The target is a transposase IS30-like helix-turn-helix domain-containing protein from Clostridia, or possibly one domain of it. Its site comprises part of a helix and the glycine-rich loop that follows.

Target sequence: MELEELYGKGSGVEQIAAKLKVHRSTVYNELKRGDTGEMDGNGRIGYSAELAQRTIIENYRRRRTAGRAK

Starting binder, a nanobody (VHH): QVQLQESGGGLVQAGGSLRLSCAASGTIFDLKAIGWYRQAPGKERELVAGINSGGKAYYADSVKSRFTISRDNAKNTVYLQMNSLKPEDTAVYYCAALPNSDYFAFYWGQGTQVTVSS

In silico complex, binder last:
């Protein structure tokens, strides 16, 4: 189940972390990577999984290391 | 801390116009985004319009072309010009701000009532 779906439904970070079986910091960092720069309909930051994936690729190229973590 | 105070709400006939103001007690230069939400009775709060730190305005589809968001940095104020108002626009309108320094902590105003009569 993708973070974008859960977040778009209004689920909290702790709830998403529990459902995806990851630490809350993993969810928090993913939201930062996919930050659209806009507010969303749930009164939070906007998130795009597509943007997050593009950010990961750009950071990898800049660092020349596999910095992606689950 | 950022404190937000809305004004400009009221009662207006369908087809009319209102201009909402949101005055910030801090500098809006430190905000990632600032904008407007609304909540009608029995409905969930929804985004109406926002403006980000780069000056890009964005709108809900239901208000595009009728509403315009703008900011006046000198006055630390954001405006929502609402034209061609419909009864469906009746709601409490809330100003909201997302600060740069606390990425996930929104500040909210107390709200201003907009009522559009048919």

Numbering runs sequentially along each chain, not by an antibody scheme. All structures and binding outcomes here are computed, and none comes from an experiment.

The starting binder is the initial running best. Its framework Tyr37 lies against the target's Met39, Gly41 and Gly43 and hydrogen-bonds to the backbone of Asp40, while its CDR3 Phe104 covers the target's Tyr28, Leu31 and Ile45.

The first round makes the substitution S101Y in CDR3, and the modelled interaction gets weaker. The binder's Ser101 has no lasting contact to lose, and the variant cannot be placed reliably, so contacts do not explain the decline.

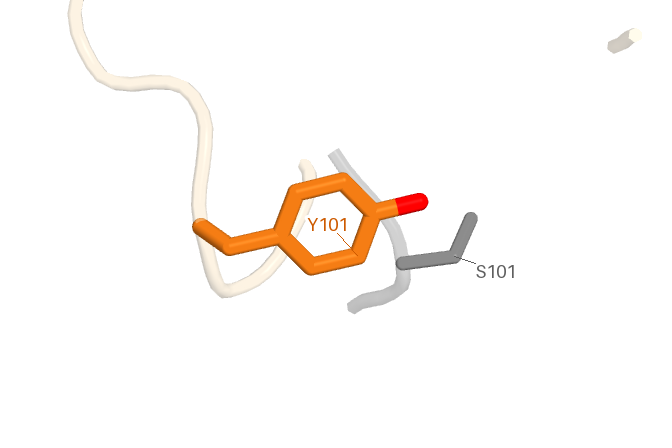
S101Y overlaid on the earlier pose, with no target residue near enough to draw; close-ups show old side chains in gray, new ones in orange and target residues in blue. Only one of the repeated predictions is pictured each time, with dashes for its possible hydrogen bonds; the discussion ignores those that don't recur across predictions.

Round two combines S101Y with K32R and A33S in CDR1 and is predicted to be neutral. The binder's Arg32 keeps lysine's salt bridge to the target's Asp35 and also rests against it, but Ser33 only grazes Met39, where alanine packed. Elsewhere, the binder's Leu98 gains Met39, Lys56 loses its salt bridge to the target's Glu38, and Tyr103 leaves the target's Ile45. Gains and losses may cancel.

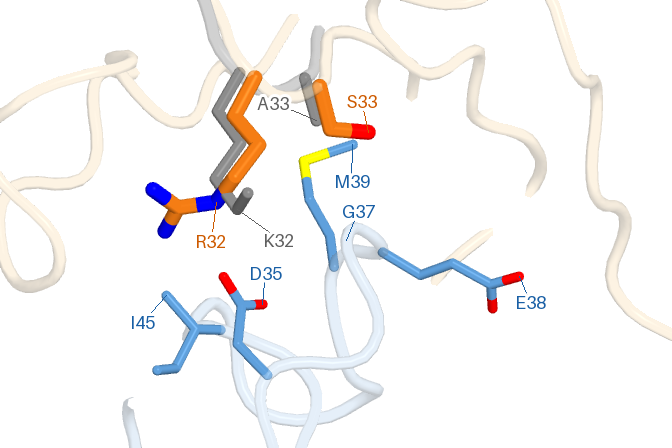
K32R and A33S with target Asp35, Gly37, Glu38, Met39 and Ile45.

Pairing K32R with Y103I in CDR3, in round three, leaves the modelled interaction about unchanged. Isoleucine cannot make tyrosine's hydrogen bond to the target's Asp35, but it keeps contact with the target's Lys32 and Ile45 and adds Tyr28. The binder's Arg32 still pairs with Asp35.

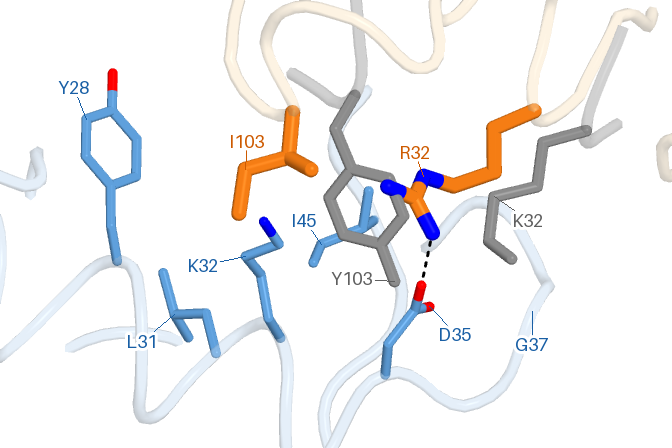
Y103I and K32R with target Tyr28, Leu31, Lys32, Asp35, Gly37 and Ile45.

Round four, I34M in CDR1 with Y103R, is predicted to be neutral. Methionine, like isoleucine, only brushes the target's Met39. Arginine holds none of Tyr103's contacts, suggesting that they are dispensable in this setting.

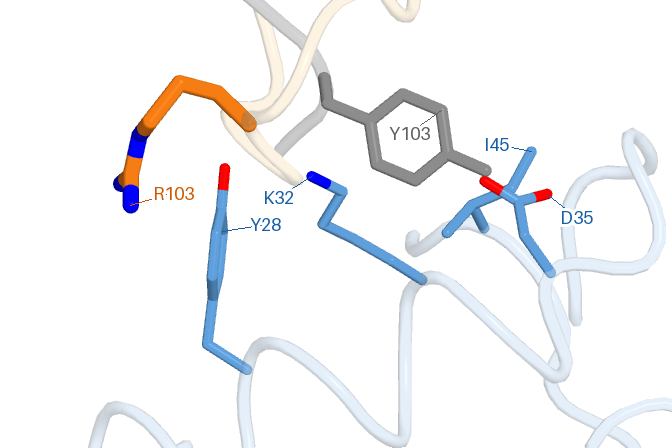
Y103R with target Tyr28, Lys32, Asp35 and Ile45.

In round five, K32R, S101Y and Y103I together are predicted to weaken binding. No dependable binding arrangement emerges. The only difference from round three is S101Y, which implicates that substitution in this background.

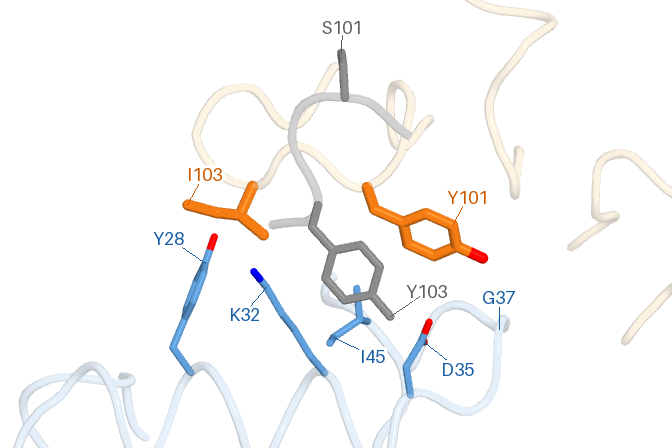
Y103I and S101Y overlaid on the earlier pose, with target Tyr28, Lys32, Asp35, Gly37 and Ile45.

Round six joins L98V in CDR3 to S101Y, and the modelled interaction gets stronger. Leucine packed only on the target's Ile45, whereas the shorter valine also meets Met39 and Arg44. The binder's Tyr37 gains a hydrogen bond to the target's Gly43 backbone, and Tyr103 gains contact with Leu31 and a backbone hydrogen bond to Tyr7. The Lys56 salt bridge goes, as does contact between the binder's Phe106 and Met39.

Tyr101 still makes no steady contact. Valine may let the target loop sit closer, though L98V is not tested alone. Both substitutions enter the running best.

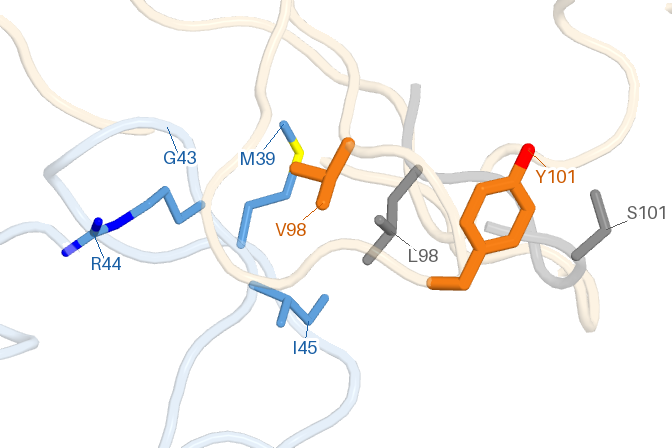
L98V and S101Y with target Met39, Gly43, Arg44 and Ile45.

D102S, the CDR3 substitution of round seven, is predicted to be deleterious. The binder's Asp102 only skims the target's Tyr28, and the variant's placement is uncertain, so the contacts offer little explanation.

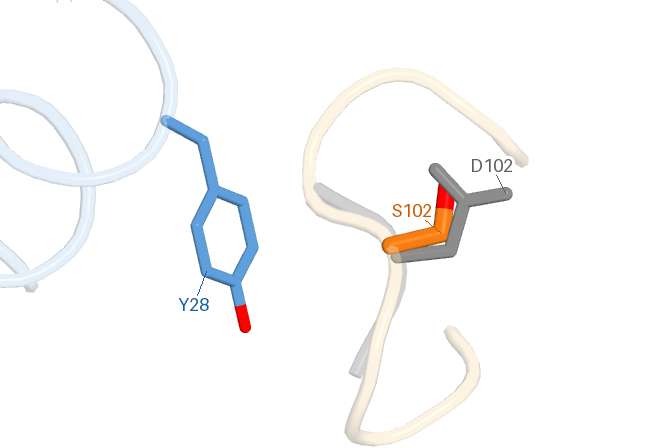
D102S with target Tyr28.

With Y103I alone in round eight, the modelled interaction gets weaker. Here the binder's Tyr103 packs against the target's Leu31, Lys32, Asp35 and Ile45 and hydrogen-bonds to Asp35 and Tyr7. The isoleucine variant has no reliable pose. Given round three, the value of this tyrosine appears to depend on the surrounding sequence.

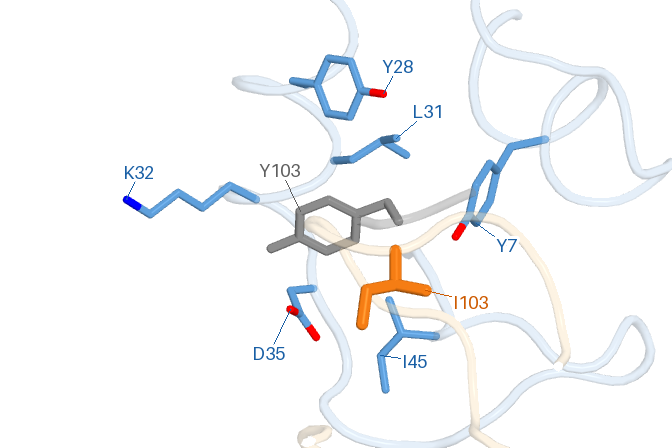
Y103I overlaid on the earlier pose, with target Tyr7, Tyr28, Leu31, Lys32, Asp35 and Ile45.

Round nine's I34T is predicted to weaken binding. Both side chains only brush the target's Met39, yet the binder's Val98 loses Met39, Tyr103 loses its bond to Tyr7, and Phe104 loses the target's Gly12. Since methionine was tolerated in round four, position 34 may need hydrophobic bulk to support the binder's loops.

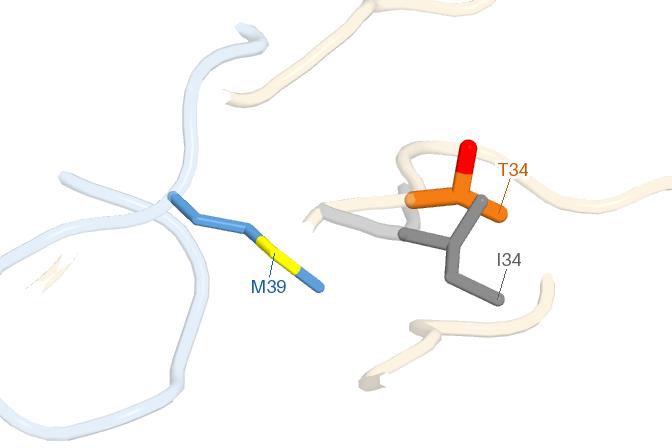
I34T with target Met39.

In round ten, Y58F in CDR2 and D102Q are together predicted to be deleterious. The binder's Tyr58 lies on the target's Glu38 and Met39 and hydrogen-bonds to the Met39 backbone. Phenylalanine lacks the hydroxyl for that bond. However, the variant cannot be positioned with confidence, and removing Asp102 may contribute, as round seven suggests.

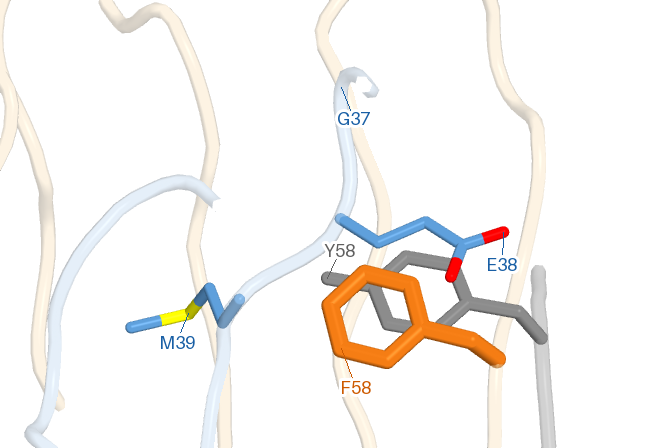
Y58F with target Gly37, Glu38 and Met39.

The modelled interaction gets much weaker in round eleven, with Y58P and V98A. Proline gives up the aromatic ring and hydroxyl, while alanine offers less surface to the target's Met39, Arg44 and Ile45. No trustworthy pose results, and the two effects cannot be separated.

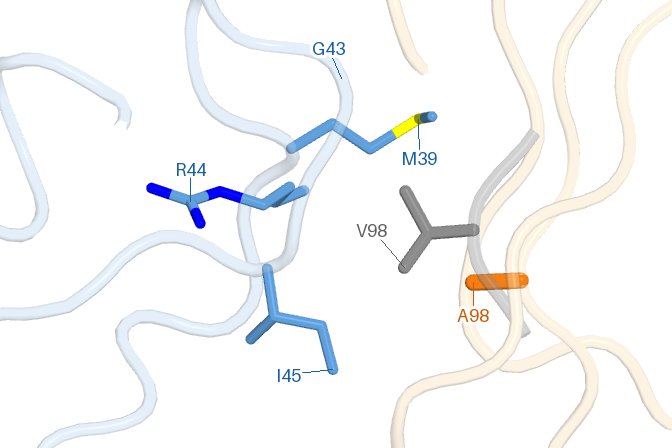
V98A with target Met39, Gly43, Arg44 and Ile45.

Round twelve tests Y58R alone, which is predicted to weaken binding. Arginine could in principle pair with the target's Glu38, but no settled arrangement is found. A flexible, charged side chain seems a poor replacement for a rigid ring that positions a hydroxyl.

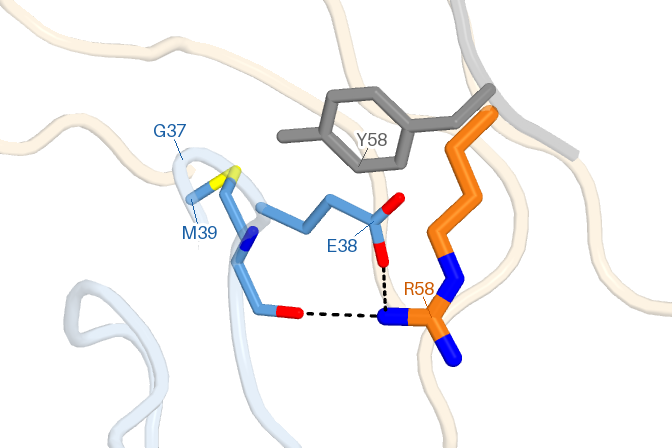
Y58R with target Gly37, Glu38 and Met39.

G35L in CDR1 and Y58K, in round thirteen, are predicted to be strongly deleterious. The binder's Gly35 sits at the edge of the target's Met39, where leucine may crowd the interface, and lysine removes the Tyr58 ring. With no reliable pose, either could be responsible.

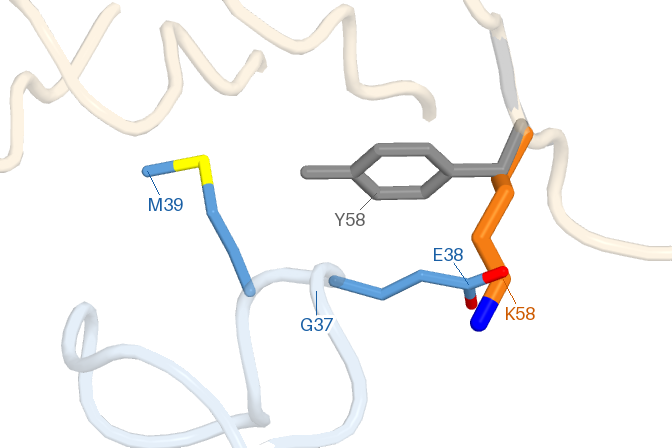
Y58K overlaid on the earlier pose, with target Gly37, Glu38 and Met39.

Round fourteen brings Y58W with A97Y in CDR3, and the modelled interaction weakens sharply. Tryptophan is aromatic but bulkier, with its hydrogen-bond donor placed differently. The binder's Ala97 just reaches the target's Met39 and Gly43, so tyrosine may not fit there. The variant's position is too uncertain to confirm either explanation.

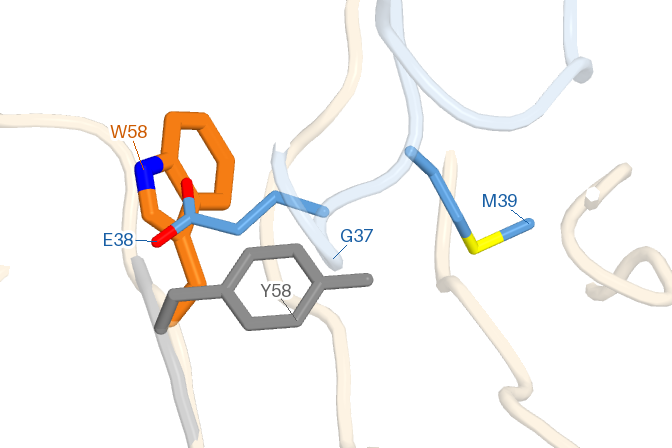
Y58W overlaid on the earlier pose, with target Gly37, Glu38 and Met39.

F106T in CDR3, in round fifteen, is predicted to strengthen binding. Phenylalanine rested on the target's Gly43 and Arg44; threonine stays against Gly43 and hydrogen-bonds to its backbone. Glycine leaves the main chain exposed, which plausibly suits a small hydroxyl-bearing partner. The binder's Lys56 regains its salt bridge to Glu38, though Val98 loses Met39. F106T joins the running best.

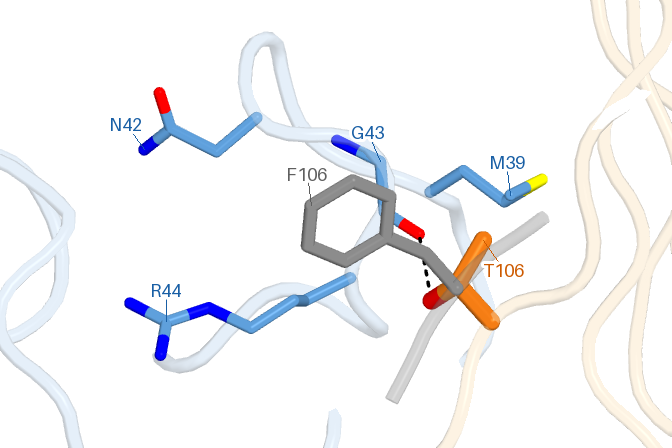
F106T with target Met39, Asn42, Gly43 and Arg44.

Round sixteen combines K32R, A33S and Y103I and is predicted to be beneficial. The binder's Arg32 retains lysine's contacts with the target's Asp35 and Ile45, while adding packing on Gly37 and hydrogen bonds to the Gly37 and Glu38 backbones. Ser33 rests on Met39 as alanine did. Ile103 keeps Ile45 but gives up the target's Lys32.

Nearby, the binder's Asn52 meets Glu38, Ser53 forms a main-chain hydrogen bond with Gly37, and Val98 recovers Met39. The Lys56 salt bridge and Thr106's packing on Gly43 are lost. A closer grip on the loop backbone may explain the gain, but none of these substitutions helped in earlier combinations, so the credit is shared. All three are carried forward.

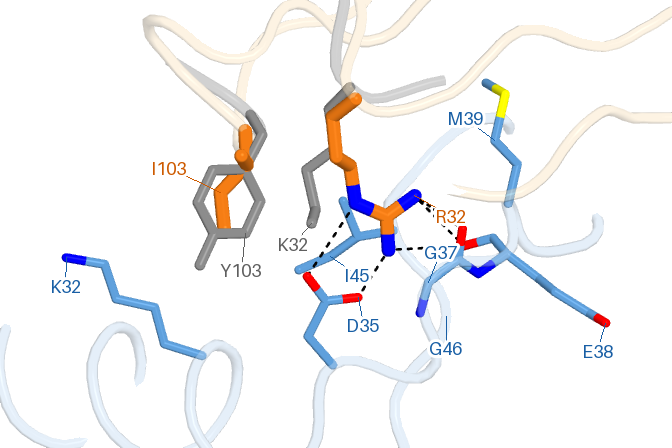
K32R and Y103I with target Lys32, Asp35, Gly37, Glu38, Met39, Ile45 and Gly46.

This design is the best overall, carrying K32R, A33S, L98V, S101Y, Y103I and F106T. It is predicted to bind far more strongly than the starting nanobody, although confidence in its interface is only moderate.

Final sequence: QVQLQESGGGLVQAGGSLRLSCAASGTIFDLRSIGWYRQAPGKERELVAGINSGGKAYYADSVKSRFTISRDNAKNTVYLQMNSLKPEDTAVYYCAAVPNYDIFATYWGQGTQVTVSS

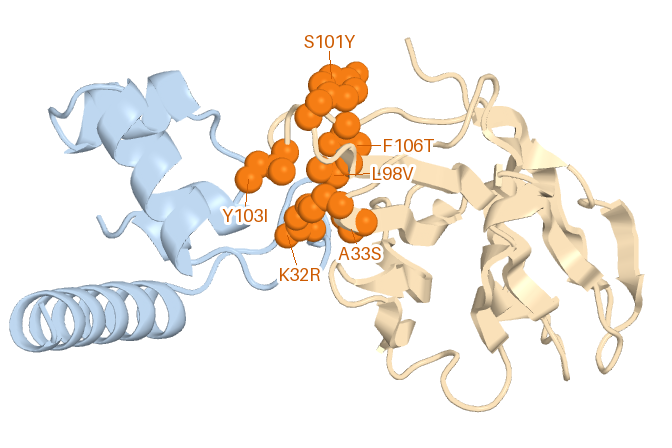
The final complex, with the target in pale blue, the binder in pale orange and side chains that differ from the start as orange spheres.

For this target, the predictions favor a binder that hydrogen-bonds to the exposed loop backbone and covers the neighboring hydrophobic side chains. The binder's Arg32, Ser53, Tyr58, Tyr37 and Thr106 supply those bonds, with the positive charge at 32 also meeting the target's Asp35. Compact side chains at binder positions 33 and 98 fit against the target's Met39, aromatic Phe104 covers Tyr28, Leu31 and Ile45, and framework Trp108 lies on Gly43. Substitutions at 101 and 103 depend on context, and the salt bridge from Lys56 appears dispensable. The predictions argue against replacing the binder's Tyr58 or Asp102, or putting a small polar residue at 34. Less certainly, since these changes came only alongside a loss of Tyr58, they disfavor enlarging Gly35 or Ala97 and trimming Val98 to alanine.